# Tuning a minibinder against arginyl-tRNA-protein transferase

The target was arginyl-tRNA-protein transferase from Pseudomonadota.

Target sequence: MRILTDEFRPGKSFRRILNRNEDLVSFERNAEPTSEQYSLFRSYIDDRHLTGGMSEMSVLDYAMMVEDSQVETRVIEYRRRVPGAVGAEAETGELIAVALSDVMSDGLSMVYSFFEPDAAERSLGTYMILDHIERALNMGLPYLYLGYWVEGSPKMNYKIRFQPQEHLMPKGWERYRG

Starting binder: QERERERREAAAAYERYAPRAEELAKELEELAEKLKKNPNDEKLKEEYALAFIVYYLIQRKLQRLAFFFATN

Predicted structure:
């Protein structure tokens, strides 16, 4: 599925989520894994209560997932703003969420994201999508792709709230009507 | 000299990623079998989704390395 970024208009509920997270700032990092990222990833995975092999992902598994010597995947860190900080100090705030995103010729693609599970009131999954819509708009890109997430999961049905959107059908992209 | 170093680094990366991709492919097959038996199991769906994403990201790296070897 893809969201039409230049037609998207946030409603009251989405604006509330944006305001709730205005203390967060984002930083684009090299596709190089950090122990801090892995710690957050571990907390996120543990909160989902998986019981198979994926529940046992190591720091090496995380590194293989994130590292990209060809810079195809961008790592976007969301951190608490550090009041009064400038330069490198501004980038030292608490790591709250991470998005793995690709830059495409016609859009951004959110490949995967994970966030602090103890901050459920922030709606961080929704917030990162809203931030990526704005990011795509600022880059002049017409689409935000929400690819590689399993469709049909009840926990992923929140993506339908981002209208207008298109779904890929056998004949091509079609406007989703519900 | 630089070209030879790049080739050695690419080969080393391939040897790190390929065994893990193989393991994930097998895990995805096992999860698919379990989902056929329990298609509404939300924890299995979530595990499949994560395994697929990790597999996809690693496979994308392997595909770029294969292209590098074919052109160098």
């Amino acid at each position: 599925m893809r969201i039409l970024t230049d037609e998207f208009r946030p409603g009251k509920s989405f604006r509330r989520i944006l305001n709730r997270n205005e203390d967060l700032v984002s930083f684009e990092r090299n596709a190089e894994p950090t122990s801090e990222q892995y710690s957050l990833f571990r907390s996120y995975i543990d909160d989902r209560h998986l019981t198979g092999g994926m529940s046992e992902m190591s720091v090496l598994d995380y590194a293989m997932m994130v590292e990209d010597s060809q810079v195809e995947t961008r790592v976007i860190e969301y951190r608490r703003r550090v009041p009064g900080a400038v330069g490198a100090e501004a980038e030292t705030g608490e790591l709250i969420a991470v998005a793995l995103s690709d830059v495409m010729s016609d859009g951004l693609s959110m490949v995967y994201s994970f966030f602090e599970p103890d901050a459920a009131e922030r709606s961080l999954g929704t917030y990162m999508i809203l931030d990526h819509i704005e990011r795509a708009l600022n880059m002049g890109l017409p689409y935000l792709y929400l690819g590689y997430w399993v469709e049909g999961s009840p926990k992923m049905n929140y993506k339908i709230r981002f209208q207008p959107q298109e779904h890929l059908m056998p004949k091509g992209w079609e406007r989703y009507r519900g | 000299q630089e070209r030879e170093r790049e080739r050695r680094e690419a080969a080393a990366a391939y040897e790190r990623y390929a065994p893990r991709a193989e393991e994930l492919a097998k895990e995805l097959e096992e999860l698919a079998e379990k989902l056929k038996k329990n298609p509404n199991d939300e924890k299995l769906k979530e595990e499949y989704a994560l395994a697929f994403i990790v597999y996809y990201l690693i496979q994308r790296k392997l595909q770029r390395l294969a292209f590098f070897f074919a052109t160098n």

Every structure and binding effect described here was computed rather than measured.

## 1. Y56R and I58V

In the binder's second helix, Tyr56 grazed the target's Val111, and Ile58 rested against target Met64. The substitutions were predicted to be very unfavorable for binding, so the starting design remained the current lead. The candidate could not be placed reliably, though a positive charge beside a hydrophobic valine was a plausible liability.

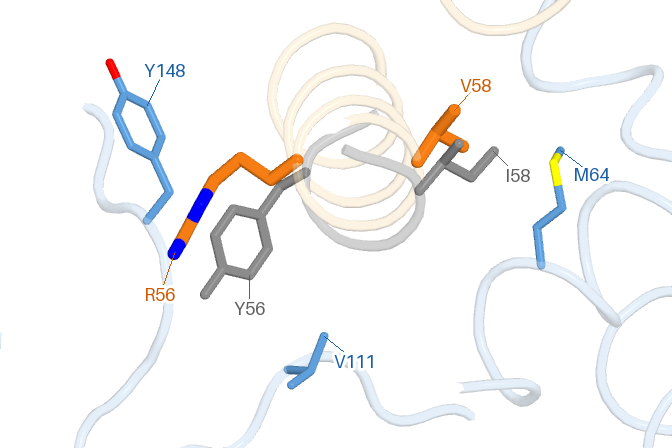
Y56R and I58V (old side chains gray, new ones orange) near target Met64, Val111 and Tyr148 (blue). The close-ups each come from a single predicted structure, whose polar contacts are dashed; the text follows the consensus of the predictions, so the two can differ.

## 2. K43Q and I53A

Binder Lys43 brushed the target's His49 and Leu50, while Ile53 lay against target Tyr112 and Tyr148. Tighter binding was computed, and this candidate became the current lead.

Gln43 hydrogen-bonded to the backbone of target His49, and Ala53 kept the Tyr112 contact. Binder Leu50 now reached target Phe41, and binder Tyr56 met target Val111 and hydrogen-bonded to Asp102, although binder Ile58 drew away from Met64. The smaller alanine may have let the helix settle closer, but either substitution could have helped.

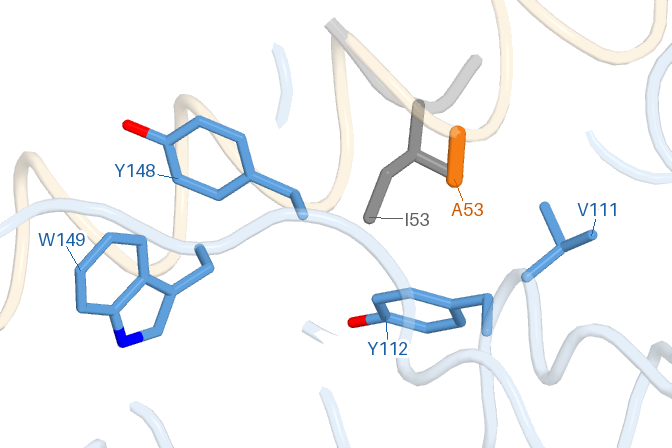
I53A beside target Val111, Tyr112, Tyr148 and Trp149.

## 3. Y17H, E27M and A49W

In the binder's first helix, Tyr17 touched target Met64 and hydrogen-bonded to Glu67, while Glu27 skimmed target Gly53 and Met54. Binder Ala49 only grazed target Tyr112. The candidate's predicted binding fell far short of the current lead's.

Met27 and Trp49 gained contacts with target Met54 and Tyr148, respectively. However, His17 made no hydrogen bond to Glu67, and binder Arg16 lost its salt bridge to the same glutamate. The added greasy surface perhaps could not repay those polar losses.

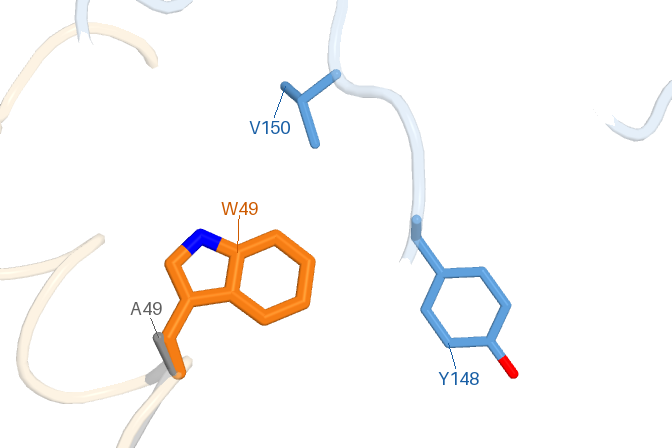
A49W near target Tyr148 and Val150.

## 4. E42Y, L50Y and A53I

Binder Glu42 lightly touched target Ser153, Pro154 and Lys155. Binder Leu50 sat among target Phe41, Ile45, Met54, Met57 and Tyr112, with binder Ala53 also against Tyr112. Versus the current lead, this candidate was probably a much weaker binder.

No dependable complex emerged. Tyrosine may have been too bulky and polar for the leucine's hydrophobic pocket, particularly with isoleucine restored one turn away.

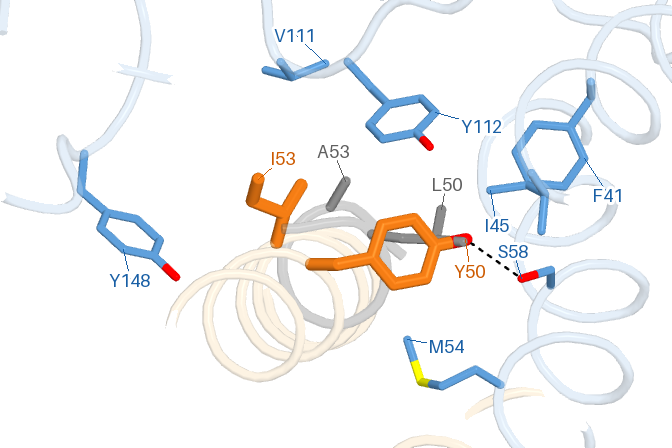
L50Y and A53I among target residues including Phe41, Ile45, Met54 and Tyr112.

## 5. R20Y, Y48Q and L50W

Binder Arg20 formed a salt bridge with target Asp61 and leaned on Met64, binder Tyr48 touched target Tyr148, and binder Leu50 filled its pocket. By the model's reckoning, the candidate bound far more weakly than the current lead.

Its position on the target was uncertain. Removing a charge pair, removing an aromatic contact and crowding the pocket were all possible causes.

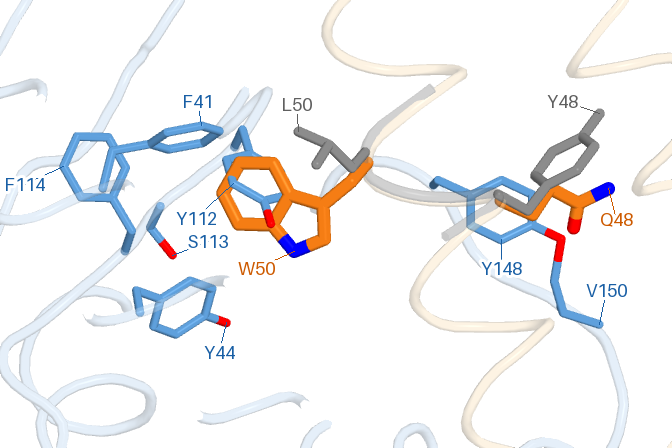
L50W and Y48Q, overlaid on the earlier pose, near target Phe41, Tyr112 and Tyr148.

## 6. E42L, E47H and Y56L

Binder Glu42 skirted the target's loop at Ser153, and Glu47 hydrogen-bonded to the backbone of target Gly52, Gly53 and Met54. Binder Tyr56 contacted target Val111 and hydrogen-bonded to Asp102. According to the prediction, these substitutions made the binder much worse at holding the target.

There was no trustworthy structure to inspect. Leucine could not have replaced the hydroxyl of Tyr56, and histidine may have fitted the glycine-rich loop poorly.

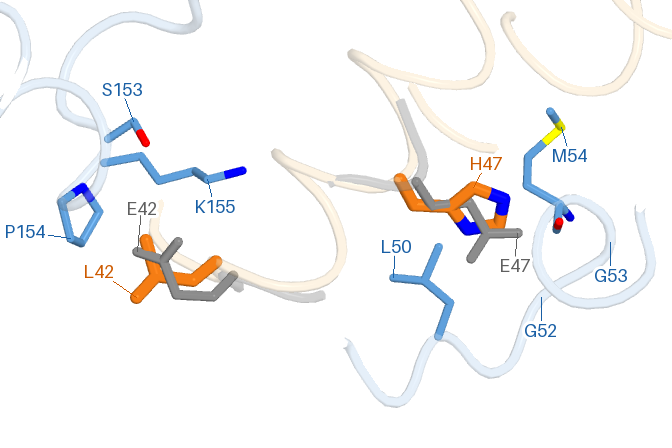
E47H and E42L, overlaid on the earlier pose, near target Gly52, Gly53, Met54 and Pro154.

## 7. E27I, V54Y and R60K

Binder Glu27 hovered by target Gly53 and Met54, Val54 touched target Met57 and Met65, and Arg60 paired with target Asp102. The set was predicted to be favorable for binding and was carried forward as the current lead.

Tyr54 spread across target Met57, Met64 and Met65 and hydrogen-bonded to Asp61. Lys60 kept the salt bridge and added a hydrogen bond to target Thr73, while Ile27 stayed peripheral. Tyrosine seemed the likeliest contributor, since aromatic rings sit well against methionine and its hydroxyl had a partner, but it was not tested alone.

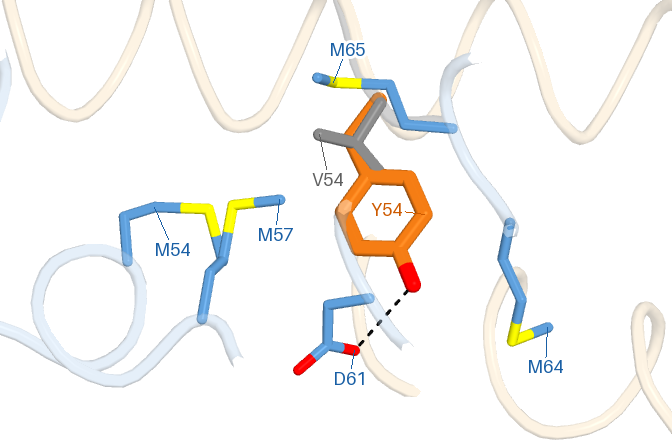
V54Y with target Met54, Met57, Asp61, Met64 and Met65.

## 8. Y56F and K60N

Binder Tyr56 and Lys60 both engaged target Asp102, with the tyrosine also touching Val111 and the lysine bonding to Thr73. Much weaker binding was computed for this candidate.

Phe56 lay against target Tyr148 instead, and Asn60 found no stable partner. Binder Lys61 also lost contacts with target Met64 and Glu67, and binder Arg64 lost a salt bridge to Asp68. Removing both the hydroxyl and the charge that served Asp102 probably loosened this stretch of helix.

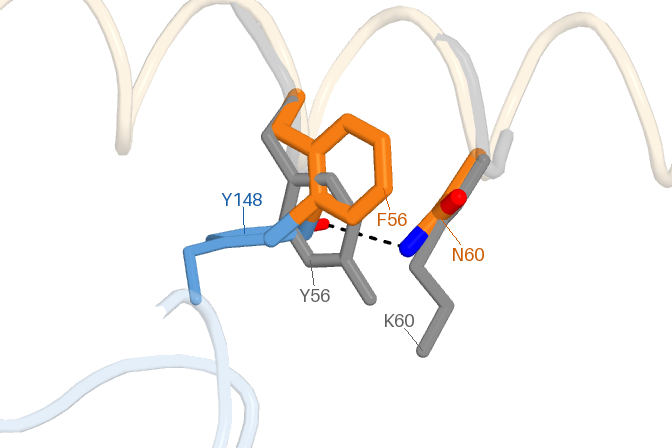
K60N and Y56F near target Tyr148, with the old binder overlaid on the new pose.

## 9. A49L, Y54S and I58Y

Binder Ala49 touched target Tyr148, Tyr54 covered the methionine patch and bonded to target Asp61, and Ile58 grazed target Met64. In the prediction, the candidate badly underperformed the current lead.

The binding mode was unresolved. Serine was far too short to cover the methionines, making Y54S a natural suspect, though not a proven one.

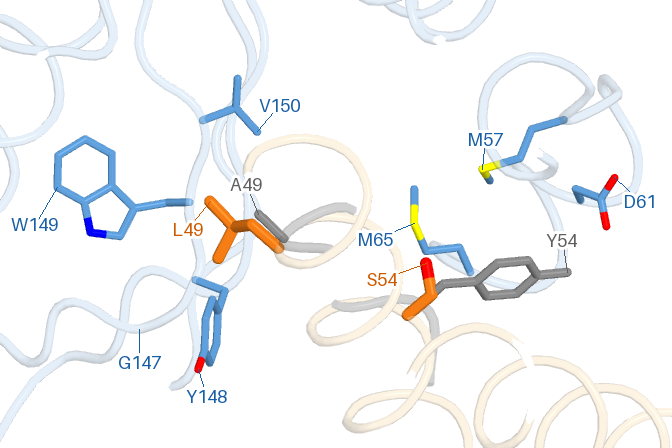
Y54S and A49L, overlaid on the earlier pose, near target Met57, Asp61, Met65 and Tyr148.

## 10. E47S

Binder Glu47 lay along the target's loop, hydrogen-bonding to the backbone from Gly52 to Met54. Versus the current lead, the E47S candidate was probably the stronger binder, and it took over as lead.

Ser47 hydrogen-bonded to both the side chain and backbone of target Thr51. Binder Leu50 gained contact with the target's own Leu50, while binder Leu24 eased off target Met54. A short, neutral side chain likely satisfied this loop without the cost of partly burying a charge.

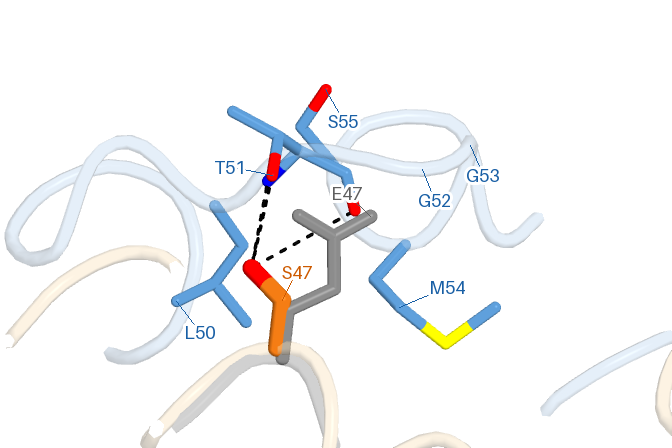
E47S beside the target loop from Leu50 to Ser55.

## 11. N40H, A49M and I58L

Asn40, in the binder's connecting loop, was just within reach of target Gly152. Binder Ala49 brushed target Tyr112 and Tyr148, and Ile58 brushed target Met64. By the model's reckoning, this candidate bound about as well as the current lead, which was kept.

His40 met target Pro154 and Leu58 met Met64, while Met49 stayed marginal. Binder Glu42, Glu46 and Leu50 gave up packing against target Pro154, Lys155 and Leu50, respectively, so gains and losses may have cancelled.

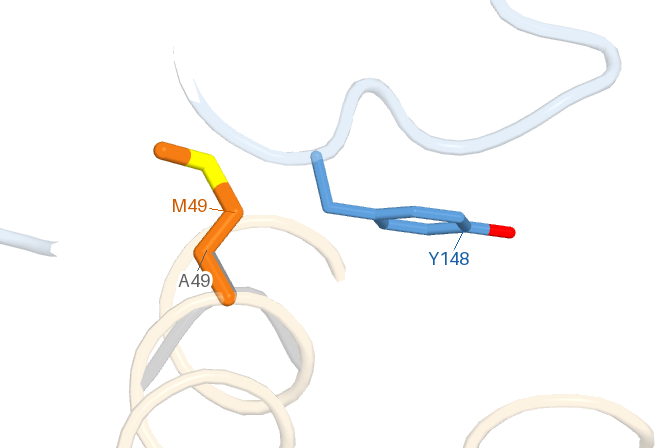
A49M next to target Tyr148.

## 12. L24I and K61V

Binder Leu24 had only slight contact with target Met54. Binder Lys61 hydrogen-bonded to the backbone of target Met64, Met65 and Glu67. According to the prediction, the substitutions left the binder far worse at holding the target.

No reliable pose was obtained. The lysine's amine probably capped exposed carbonyls at the end of a target helix, a job valine could not do, although L24I may also have mattered.

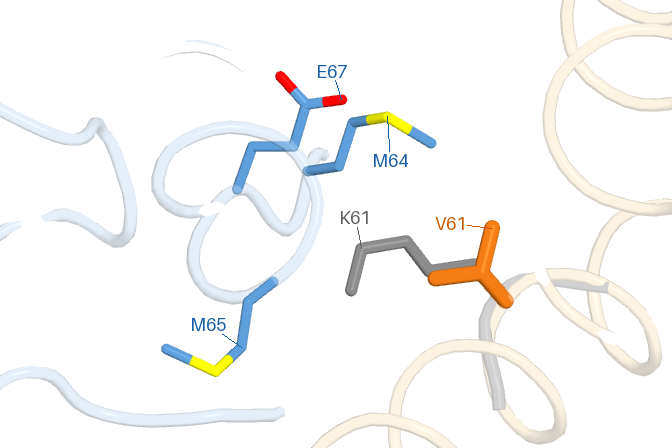
K61V, overlaid on the earlier pose, near target Met64, Met65 and Glu67.

## 13. L50W

Binder Leu50 nestled among target Phe41, Leu50, Met54, Met57 and Tyr112. On its own, L50W was predicted to be strongly unfavorable for binding.

Trp50 kept those neighbors and reached target Ile45 and Met65 as well, and the binder's first helix gained some packing. Yet binder Ser47 lost a hydrogen bond to target Thr51, Leu57 left target Thr73, and Arg64 lost its salt bridge to target Asp68. The large ring probably wedged the second helix out of position, so touching more of the pocket did not mean fitting it better.

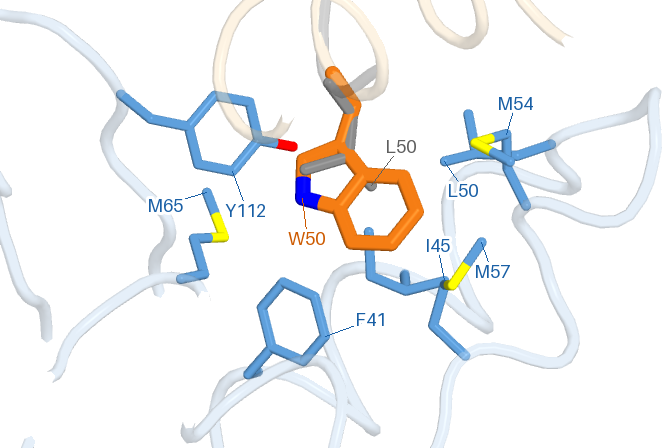
L50W among target residues including Phe41, Ile45, Met57, Met65 and Tyr112.

## 14. R16D, Y17M and E46D

Binder Arg16 and Tyr17 both held target Glu67, with Tyr17 also against Met64. Binder Glu46 formed salt bridges with target Arg48 and Lys155. Far weaker binding was computed.

The model could not settle on a placement. R16D put a negative charge opposite Glu67 and Y17M removed a hydrogen-bond donor, which seemed more damaging than shortening the acid at position 46.

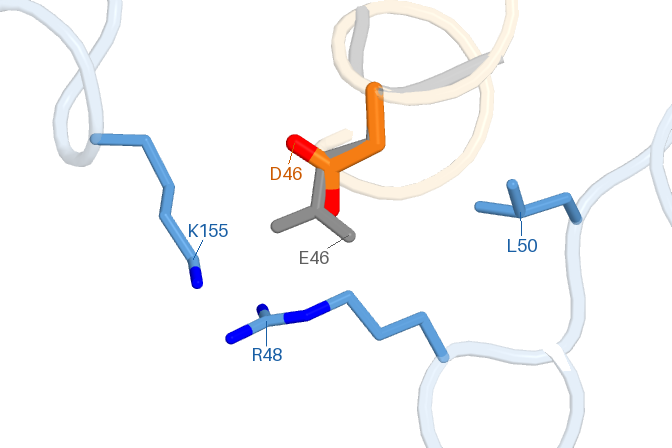
E46D, overlaid on the earlier pose, near target Arg48, Leu50 and Lys155.

## 15. E46D, A49M and A70R

Binder Glu46 bridged target Arg48 and Lys155, Ala49 grazed target Tyr112 and Tyr148, and Ala70 had no lasting target contact. The candidate's predicted binding roughly paralleled that of the current lead, which stayed in place.

Asp46 preserved the salt bridges despite less packing, Met49 hardly engaged, and Arg70 found no partner. Charge apparently mattered more than length at position 46, pointing to the first-helix substitutions as the previous candidate's problem.

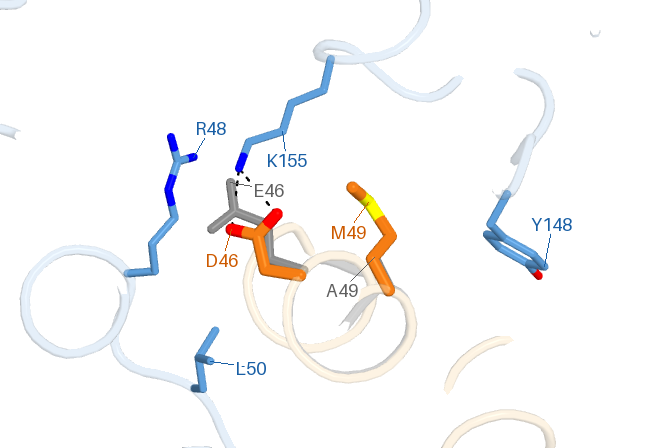
E46D and A49M near target Arg48, Leu50, Tyr148 and Lys155.

## 16. Y17F, Y48D and Y54V

Binder Tyr17 contacted target Met64 and Glu67, Tyr48 leaned on target Tyr148, and Tyr54 spanned target Asp61 and the nearby methionines. Versus the current lead, this was probably a far weaker binder.

Phe17 kept Met64 but lost the Glu67 hydrogen bond, Asp48 traded packing for a hydrogen bond to Tyr148, and Val54 retained only Met65. Binder Glu46 and Lys60 also let go of target Lys155 and Thr73. Scattered new contacts apparently could not replace what the tyrosines had supplied.

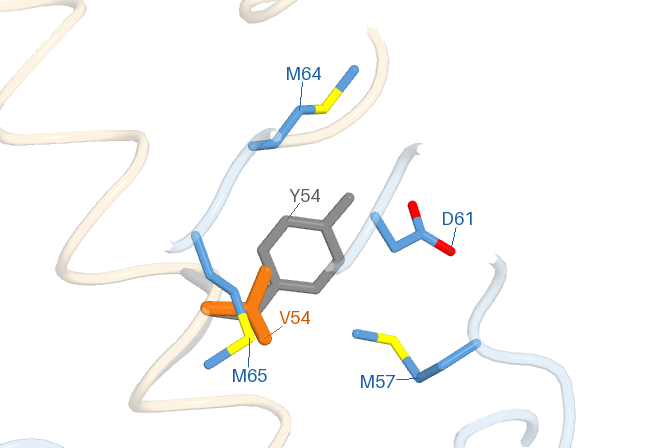
Y54V near target Met57, Asp61, Met64 and Met65.

## 17. Q43E

Binder Gln43 rested against target His49. By the model's reckoning, the Q43E candidate was about as good a binder as the current lead, and it was not adopted.

Glu43 kept that contact, though the binder's Leu50 slipped away from the target's Leu50. The similar shape of the two side chains probably mattered more here than their charge.

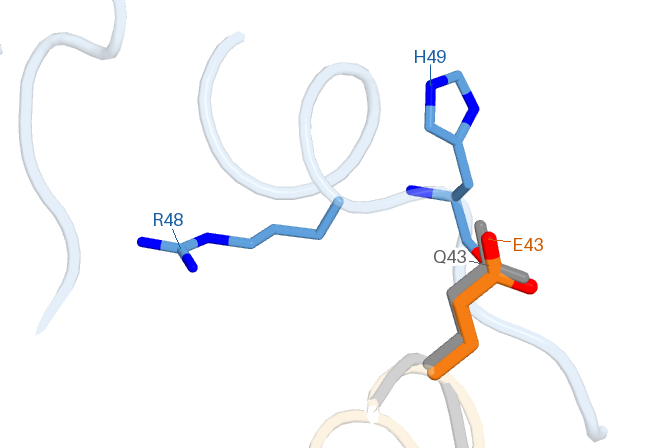
Q43E beside target Arg48 and His49.

## 18. A49M

Binder Ala49 sat at the fringe of target Tyr112 and Tyr148. According to the prediction, A49M alone made the binder no better or worse at holding the target, leaving the current lead unchanged.

Met49 only skimmed Tyr112. Binder Ile27 gained contact with target Met54, while binder Glu42 and Glu46 lost target Pro154 and Lys155. Flexible methionine seemed to be accommodated without finding anything useful to fill.

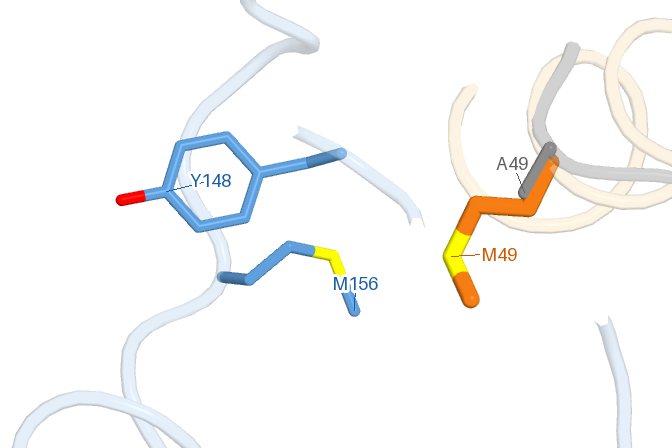
A49M near target Tyr148 and Met156.

## What this target wants from a binder

The best design was candidate 10, which carried E27I, K43Q, E47S, I53A, V54Y and R60K. It had a confidently modelled interface and was predicted to bind far better than the start.

Final binder: QERERERREAAAAYERYAPRAEELAKILEELAEKLKKNPNDEQLKESYALAFAYYYLIQKKLQRLAFFFATN

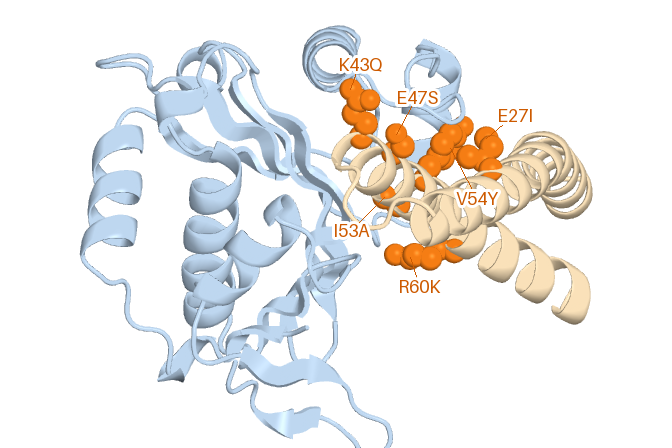
The final complex, with the target pale blue, the binder pale orange and substituted side chains as orange spheres.

The predictions favored a closely fitted hydrophobic core on the binder's second helix: Leu50 in the pocket around target Phe41 and Tyr112, a small Ala53 beside it, Tyr54 across the methionines, and Leu57 against target Met65 and Val111. Aromatic bulk at position 50 was the clearest thing to avoid, while a small neutral serine was preferred to glutamate at position 47.

Around that core, the predictions favored complementary polar groups. Binder Arg16, Arg20, Lys60, Lys61 and Arg64 faced an acidic stretch of the target, the hydroxyls of binder Tyr17 and Tyr56 served target Glu67 and Asp102, and an acid at position 46 met target Arg48 and Lys155. Candidates that removed such groups were predicted to bind much more weakly, though always with other substitutions present. Glutamate at position 43, methionine at 49 and arginine at 70 appeared tolerated, but offered no predicted gain.